# A nanobody meets the helical face of a monooxygenase

The target is an antibiotic biosynthesis monooxygenase from a Steroidobacteraceae bacterium.

Target sequence: MYRIVWEYDVRPEQITQFEQVYSSEGLWAQFFRNSADYIGTELFRATGETRRYITLDRWRSRAAYEAFRKTFAADYAHLDEWCERLVEHERTLGVTDDGKD

Starting nanobody (VHH): QVQLAETGGGLVQPGGARTLSCAASESLDDFISVGWYRQAPGKPRELVAEIILSWYLLYGDSLKGRFTISRDNAANTVNLQMNNLAPEDTALYYCNAFRVRDGIFTDYWGQGTQVTVSS

Folding the sequences together gives this model.
């Protein structure tokens, strides 16, 4: 299983839209479902913070995630560009890979 | 220049329905997203509904059950069906289209169409 953890500082006026887009049933989750190897996304709000969020994305393997990024590169880039209106900052906190399906 | 033309505004009784239409001068497929925003007097412009990458539907808070966004590819229009209208839905409704070209982010806006729900 391959896991990716992201952190976001969300623009205050965009919190409702951000939560819809980044939820387990939102835009990113539905986009990633174009791959049968996508498992899911969880959205968390950081304790004690009103605008800091974390997502955990789960894929069957690193290779599956990288293949998706290559196949859907243009759409991925367009969605990233659209989502810039929702956030002030984003960064990867890290990845974990247990090498299992 | 991209042009967006809204139609369908007017006076509506409470509980009524109305469809807004936005005709675009370029193919809707040229935009990352297309949709509707509204602005009531003295309030900031707010999202009503948006279609992203031709398939993901995003709605403003509490509007999903009453408002439906769709696109008509033959007419090259983005349509907003509004049901069970109330006085708080009174606003100027704007069509929006978003495009990124050569790294430049551009929002295009129509002139707006007024929807007035009598109190």
């Amino acid at each position: 299983m391959y896991r990716i953890v992201w952190e976001y500082d969300v623009r205050p006026e965009q919190i409702t839209q951000f939560e819809q887009v980044y939820s387990s049933e939102g835009l990113w989750a539905q986009f990633f479902r174009n791959s049968a190897d996508y498992i899911g996304t969880e959205l968390f709000r950081a304790t004690g913070e009103t605008r800091r969020y974390i997502t955990l994305d789960r894929w069957r393997s690193r290779a599956a995630y990288e293949a998706f990024r290559k196949t859907f590169a243009a759409d991925y880039a367009h969605l990233d560009e659209w989502c810039e209106r929702l956030v002030e900052h984003e960064r990867t906190l890290g990845v974990t890979d247990d090498g299992k399906d | 220049q991209v042009q967006l033309a809204e139609t369908g505004g007017g006076l509506v009784q409470p509980g009524g329905a109305r469809t807004l239409s936005c005709a675009a001068s370029e193919s809707l497929d040229d935009f990352i997203s297309v949709g509707w925003y509204r602005q009531a007097p003295g309030k900031p412009r707010e999202l009503v509904a948006e279609i992203i990458l031709s398939w993901y539907l995003l709605y403003g808070d509490s509007l999903k059950g009453r408002f439906t966004i769709s696109r008509d590819n033959a007419a090259n229009t983005v349509n907003l069906q509004m049901n069970n209208l109330a006085p708080e839905d009174t606003a100027l409704y704007y069509c929006n289209a978003f495009r990124v070209r050569d790294g430049i982010f551009t929002d295009y806006w129509g002139q707006g169409t007024q929807v007035t729900v009598s109190s």

The site is mostly helical, built from target stretches Thr16 to Phe31 and Asp75 to Arg85. The nanobody meets it with its three binding loops, CDR1 to CDR3, and a little framework. Numbering is sequential along each chain.

Every structure and binding verdict here comes from a prediction, with nothing measured. Each design modifies the best so far, called the reference, and is compared with it.

## CDR2 across the helices

Problem: Binder Leu53 rests against target Asp75 and Leu79. What does methionine in place of Leu53 do?

Solution: Predicted affinity is higher, and this design becomes the reference. Met53 keeps both contacts and adds target His78, while binder Ser33 gains a hydrogen bond to target Arg85. The longer, flexible side chain probably follows the helix surface more closely.

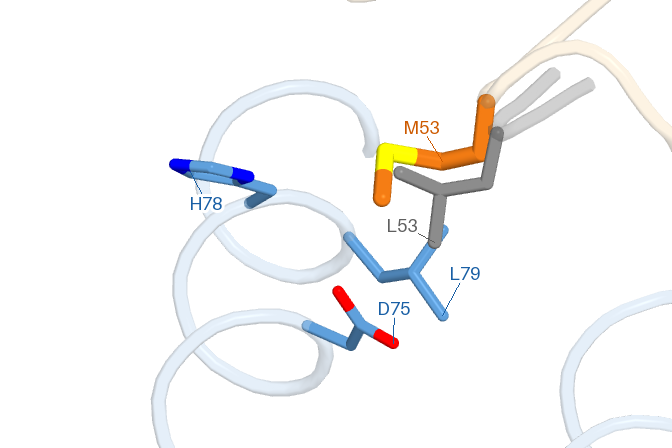
Methionine in place of Leu53 beside target Asp75, His78 and Leu79, with the old side chain gray, the new orange and target residues blue. Dashes in these pictures mark polar contacts in a single prediction; the text goes by what most predictions agree on, which may be fewer bonds.

Problem: Binder Tyr56 lies against target Gly26, Leu27 and Gln30. How does tryptophan in place of Tyr56 fare?

Solution: It is expected to be a far weaker binder, so tyrosine stays. No reliable complex emerges, perhaps because the double ring is too bulky for this space.

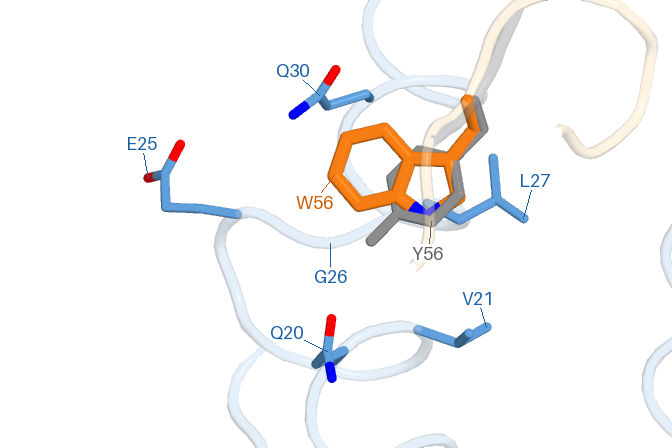
Tryptophan in place of Tyr56, near target Gly26, Leu27 and Gln30.

Problem: Binder Glu50 forms a salt bridge with target Arg85, Ile52 touches target Leu27 and Trp82, and Leu58 meets target Gln17, Gln20, Val21 and Trp82. What about tyrosine in place of Glu50, leucine in place of Ile52 and methionine in place of Leu58?

Solution: The trio ranks far worse and is dropped. Its placement is uncertain, and the lost charge cannot be separated from the two reshaped hydrophobic side chains.

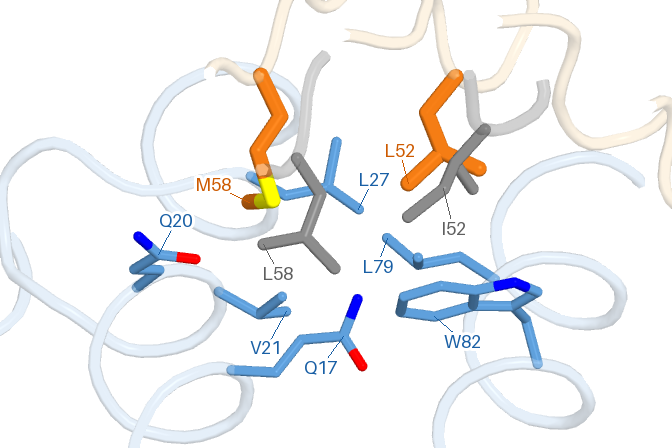
Methionine in place of Leu58 and leucine in place of Ile52, near target Val21, Leu27 and Trp82.

Problem: Binder Trp55 covers target Gln30 and Phe31. What follows from proline in place of Trp55?

Solution: The design is predicted to bind far worse, with no dependable pose, and is discarded. Proline removes a broad aromatic surface and constrains the backbone; either could be responsible.

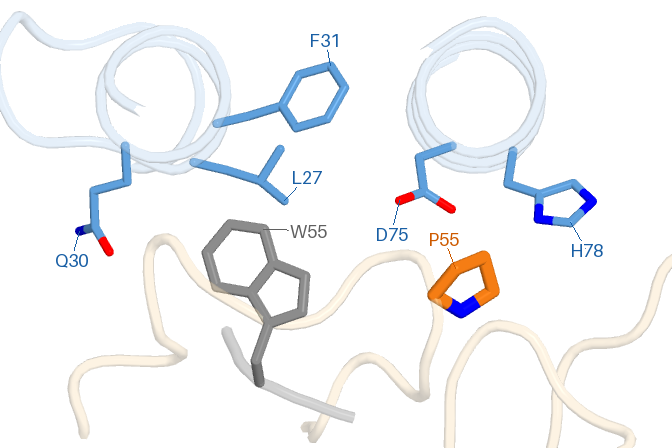
Proline in place of Trp55, overlaid on the reference pose near target Gln30 and Phe31.

## CDR1 and its neighbours

Problem: Binder Ser33 hydrogen-bonds to target Trp82 and Arg85, Leu58 touches target Val21 and its neighbours, and Asn96 in CDR3 grazes target Arg85. How do threonine in place of Ser33, isoleucine in place of Leu58 and arginine in place of Asn96 fare?

Solution: Predicted affinity is much lower, and the reference stands. Without a trustworthy pose, crowding by the two beta-branched residues and repulsion between arginines are both only possibilities.

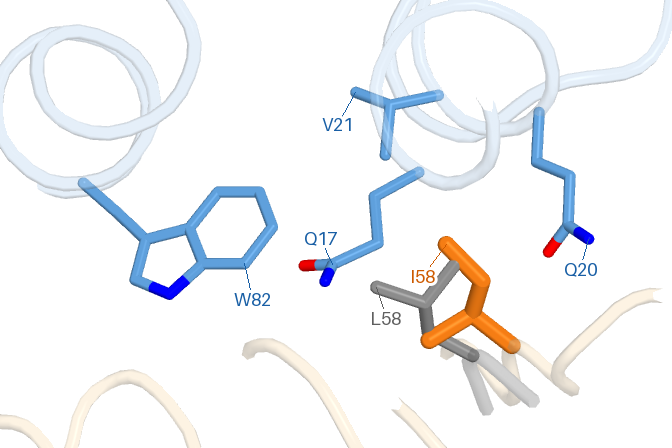
Isoleucine in place of Leu58, near target Gln17, Gln20, Val21 and Trp82.

Problem: Binder Ile32, Ile52 and Leu58 all touch target Trp82. What happens with proline in place of Ile32, leucine in place of Ile52 and tyrosine in place of Leu58?

Solution: The combination is expected to reduce affinity greatly and is set aside. No clear binding mode appears. Reshaping three contacts around one ring may spoil the fit, though no single substitution can be blamed.

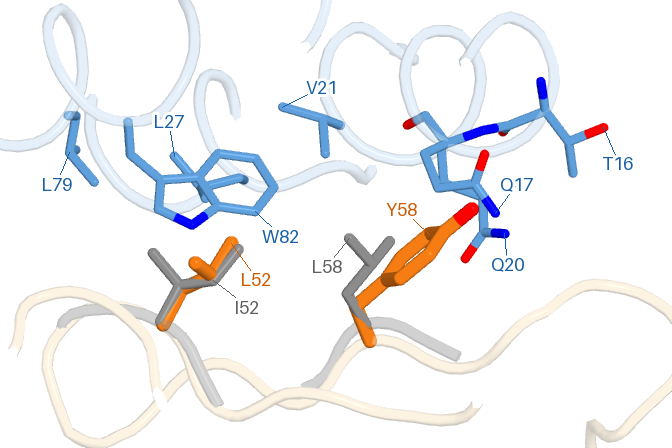
Tyrosine in place of Leu58 and leucine in place of Ile52, overlaid on the reference pose near target Val21, Leu27 and Trp82.

Problem: Binder Ser33 nestles against target Trp82, hydrogen-bonding to it and to target Arg85. What does isoleucine in place of Ser33 do alone?

Solution: It ranks far worse, with no convincing complex, so serine stays. Isoleucine adds bulk and has no hydroxyl, suggesting that this spot needs something small and polar.

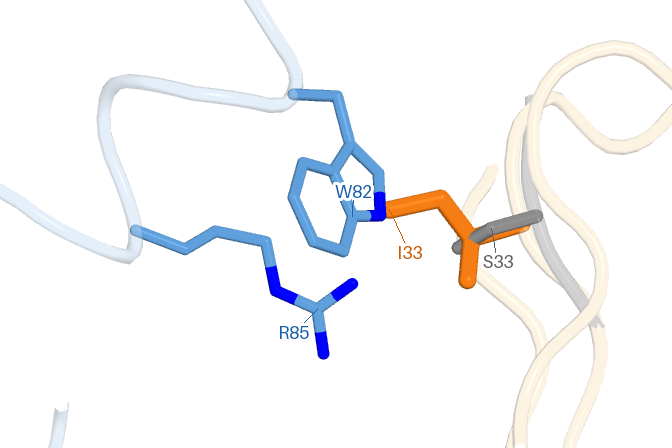
Isoleucine in place of Ser33, overlaid on the reference pose near target Trp82 and Arg85.

## Across the three loops

Problem: Binder Asp29 has no steady target contact, Tyr56 touches target Gly26, Leu27 and Gln30, and Asp107 forms a salt bridge with target Arg85. What about asparagine in place of Asp29, phenylalanine in place of Tyr56 and asparagine in place of Asp107?

Solution: This design is expected to be a stronger binder, and all three substitutions enter the reference. Phe56 keeps tyrosine's contacts and adds target Val21, Asn29 remains uninvolved, and Asn107 only brushes target Arg85. Binder Phe98 trades target Arg85 for Glu81, while binder Ser33 loses target Arg85 and Met53 loses target His78.

A less polar ring may suit the hydrophobic patch, and shedding two negative charges may suit the nearby target acids. The credit cannot be divided.

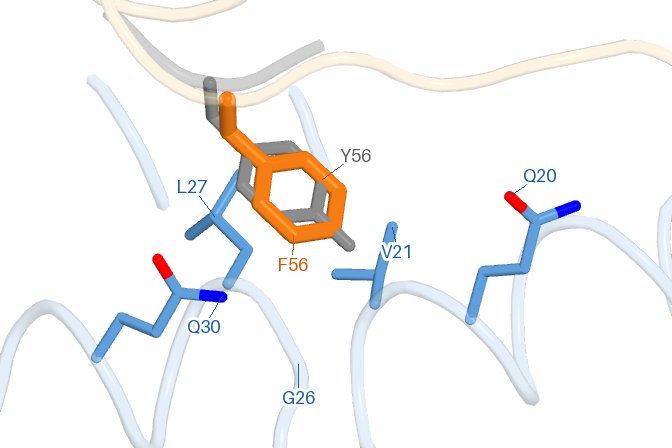
Phenylalanine in place of Tyr56, near target Val21, Gly26, Leu27 and Gln30.

Problem: Binder Arg101, in CDR3, makes no lasting contact with the target. Does leucine in place of Arg101 matter?

Solution: Predicted affinity is lower, so arginine stays. Leucine makes no steady contact either, leaving the result unexplained by contacts; overall charge or loop shape might be involved.

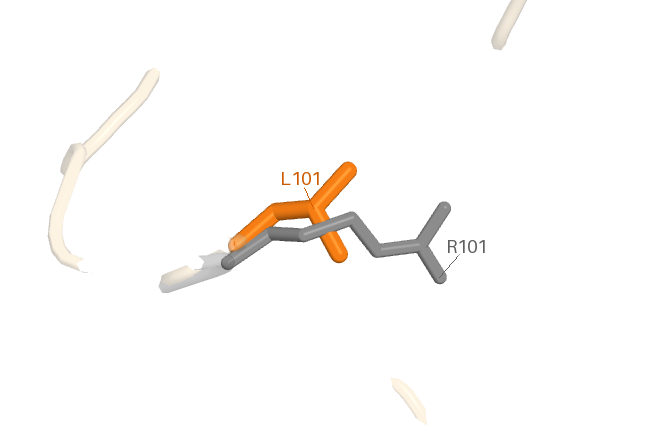
Leucine in place of Arg101, with no target residue close enough to draw.

Problem: Binder Leu58 sits among target Gln17, Gln20, Val21 and Trp82. How does lysine in place of Leu58 fare?

Solution: The design is predicted to bind much worse and is dropped. The model cannot place it with confidence, plausibly because lysine brings a charge into a snug, uncharged site.

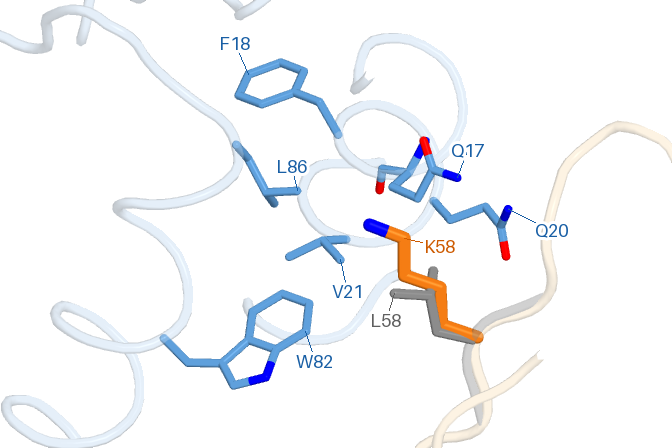
Lysine in place of Leu58, overlaid on the reference pose near target Gln17, Gln20, Val21 and Trp82.

## Around target Trp82

Problem: Binder Ser33 hydrogen-bonds to target Trp82, the backbone of binder Tyr59 bonds to target Gln20, and binder Asn107 skims target Arg85. What follows from asparagine in place of Ser33, histidine in place of Tyr59 and arginine in place of Asn107?

Solution: The design ranks far worse, lacks a reliable pose and is not kept. Asparagine may be too large at binder position 33, or the new arginine may repel target Arg85.

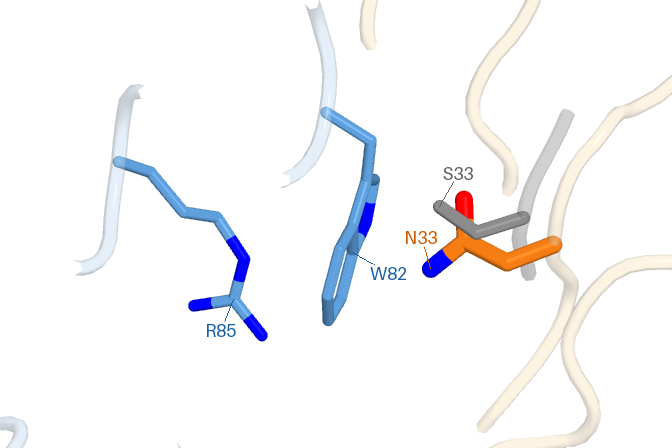
Asparagine in place of Ser33, near target Trp82 and Arg85.

Problem: Binder Ile32 touches target His78 and Trp82, Ser33 bonds to target Trp82, and Phe56 covers target Val21, Gly26, Leu27 and Gln30. What about asparagine in place of Ile32, arginine in place of Ser33 and methionine in place of Phe56?

Solution: A far weaker binder is expected, so the reference holds. With no credible pose, lost hydrophobic packing, a crowded arginine and the missing ring all remain suspects.

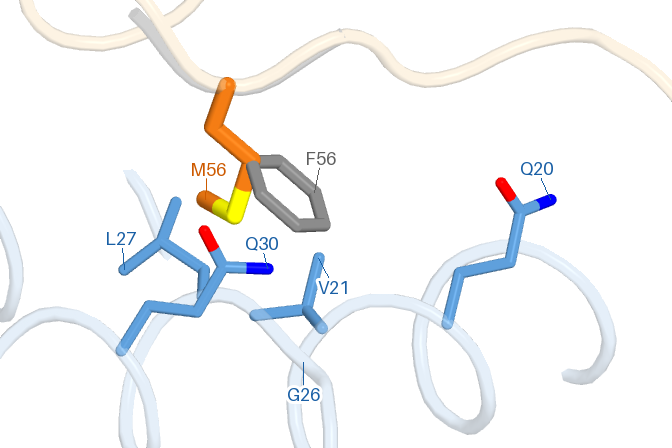
Methionine in place of Phe56, overlaid on the reference pose near target Val21, Gly26, Leu27 and Gln30.

Problem: Binder Ser33 and Leu58 both contact target Trp82, while binder Phe56 lies on target Leu27 and its neighbours. How do valine in place of Ser33, serine in place of Phe56 and tyrosine in place of Leu58 fare?

Solution: Predicted affinity is far lower, and none is retained. The pose is unresolved; the substitutions may crowd two tight spots while emptying a third.

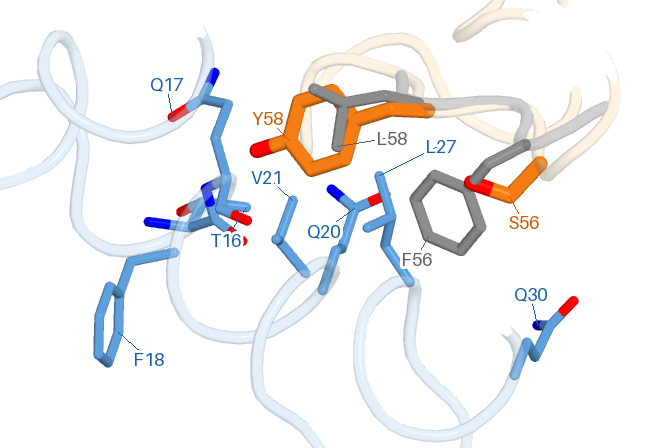
Tyrosine in place of Leu58 and serine in place of Phe56, overlaid on the reference pose near target Gln20, Val21 and Leu27.

Problem: Binder Ser33, Ile52 and Leu58 gather around target Trp82. What happens with glutamine in place of Ser33, tyrosine in place of Ile52 and threonine in place of Leu58?

Solution: This set is expected to reduce affinity sharply and is discarded. No firm pose results. Two side chains grow and one shrinks, probably disrupting close packing, but their effects are inseparable.

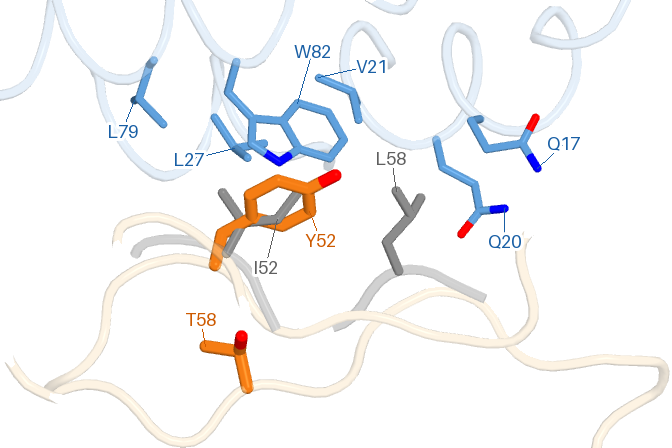
Tyrosine in place of Ile52 and threonine in place of Leu58, overlaid on the reference pose near target Val21, Leu27 and Trp82.

## The edges of the interface

Problem: Binder Phe105, in CDR3, leans on target Glu81. What does arginine in place of Phe105 do?

Solution: It is expected to enhance affinity and joins the reference. Arg105 forms salt bridges with target Glu81 and Glu84, and binder Met53 regains target His78. A positive charge likely complements these acids better than a neutral ring.

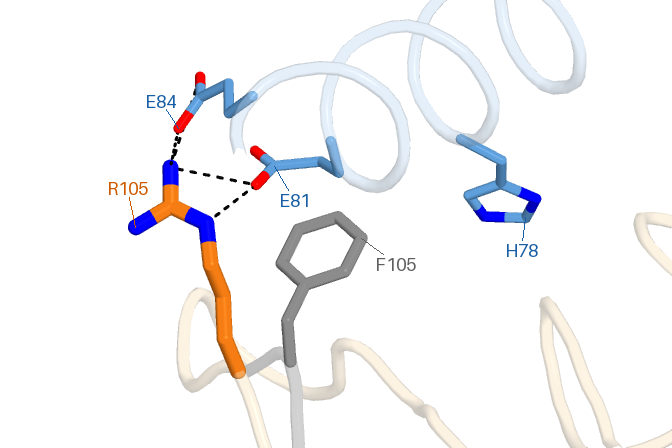
Arginine in place of Phe105, near target His78, Glu81 and Glu84.

Problem: Binder Tyr59 hydrogen-bonds through its backbone to target Gln20. How does phenylalanine in place of Tyr59 compare?

Solution: Predicted affinity is about the same, and tyrosine stays. The backbone bond survives, suggesting that the hydroxyl contributes little.

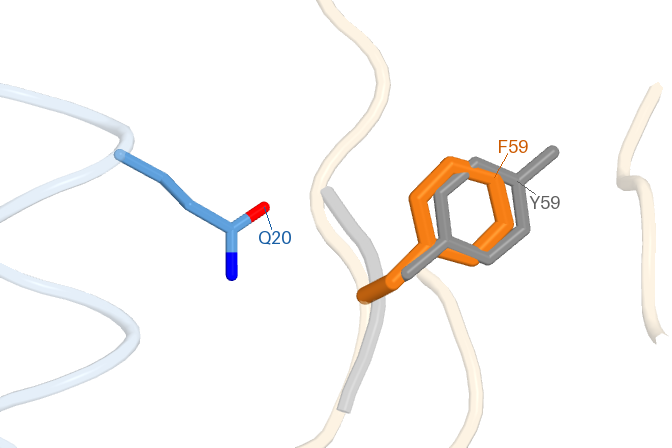
Phenylalanine in place of Tyr59, near target Gln20.

Problem: Binder Arg105 pairs with target Glu81 and Glu84. What about lysine in place of Arg105?

Solution: The two rank about equally, so the reference keeps arginine. Lysine makes both salt bridges, implying that charge matters more than the group carrying it.

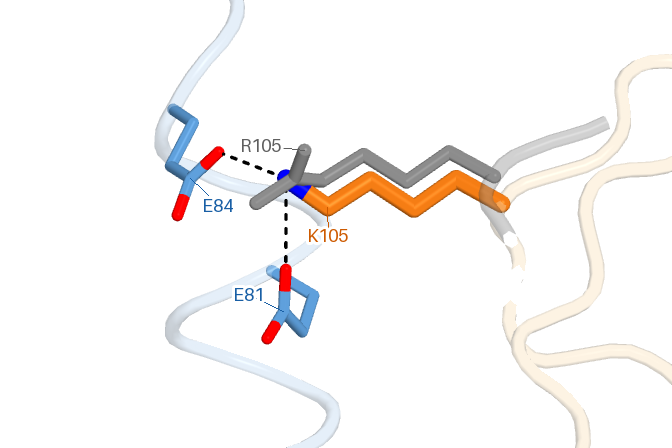
Lysine in place of Arg105, near target Glu81 and Glu84.

Problem: Binder Trp55 covers target Leu27, Gln30 and Phe31, Tyr59 bonds to target Gln20, and Arg105 bridges target Glu81 and Glu84. What follows from valine in place of Trp55, serine in place of Tyr59 and tyrosine in place of Arg105?

Solution: The design is predicted to bind far worse, has no assured pose and is dropped. Two aromatic side chains and a positive charge vanish together, and any of these losses could contribute.

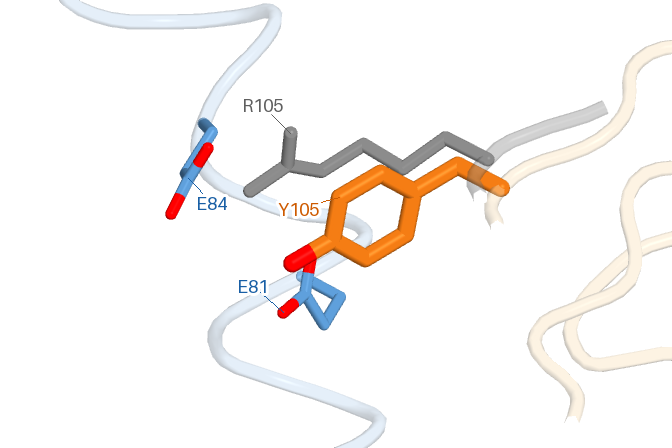
Tyrosine in place of Arg105, overlaid on the reference pose near target Glu81 and Glu84.

## What this target wants

The best design carries Asn29, Met53, Phe56, Arg105 and Asn107. It ranks far better than the start, with a confidently predicted interface.

Final sequence: QVQLAETGGGLVQPGGARTLSCAASESLNDFISVGWYRQAPGKPRELVAEIIMSWFLLYGDSLKGRFTISRDNAANTVNLQMNNLAPEDTALYYCNAFRVRDGIRTNYWGQGTQVTVSS

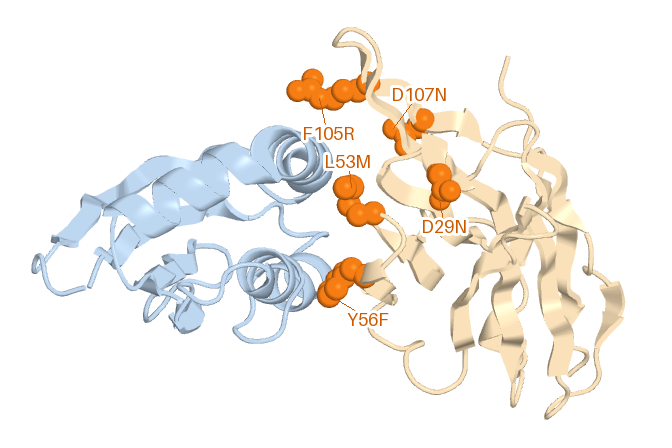
The whole final complex, with the target pale blue, the binder pale orange and side chains that differ from the start as orange spheres.

The predictions favor a close, largely hydrophobic fit around target Trp82, supplied by binder Ile32, Glu50, Ile52, Leu58 and Phe98, with small, polar Ser33 providing a hydrogen bond. Every design that changes Ser33 or Leu58 ranks far worse, although only isoleucine at 33 and lysine at 58 are tested alone.

Around target Leu27 and Gln30, they favor aromatics: tryptophan at binder position 55 and a single ring at 56. Flexible methionine at binder position 53 suits target Asp75, His78 and Leu79. Binder position 105 wants arginine or lysine facing target Glu81 and Glu84, while position 59 accepts tyrosine or phenylalanine. The starting salt bridges to target Arg85 appear dispensable, since the final design has neither.

The predictions argue against extra bulk at binder position 33, proline at 55, tryptophan at 56, a positive charge at 58 and leucine in place of Arg101.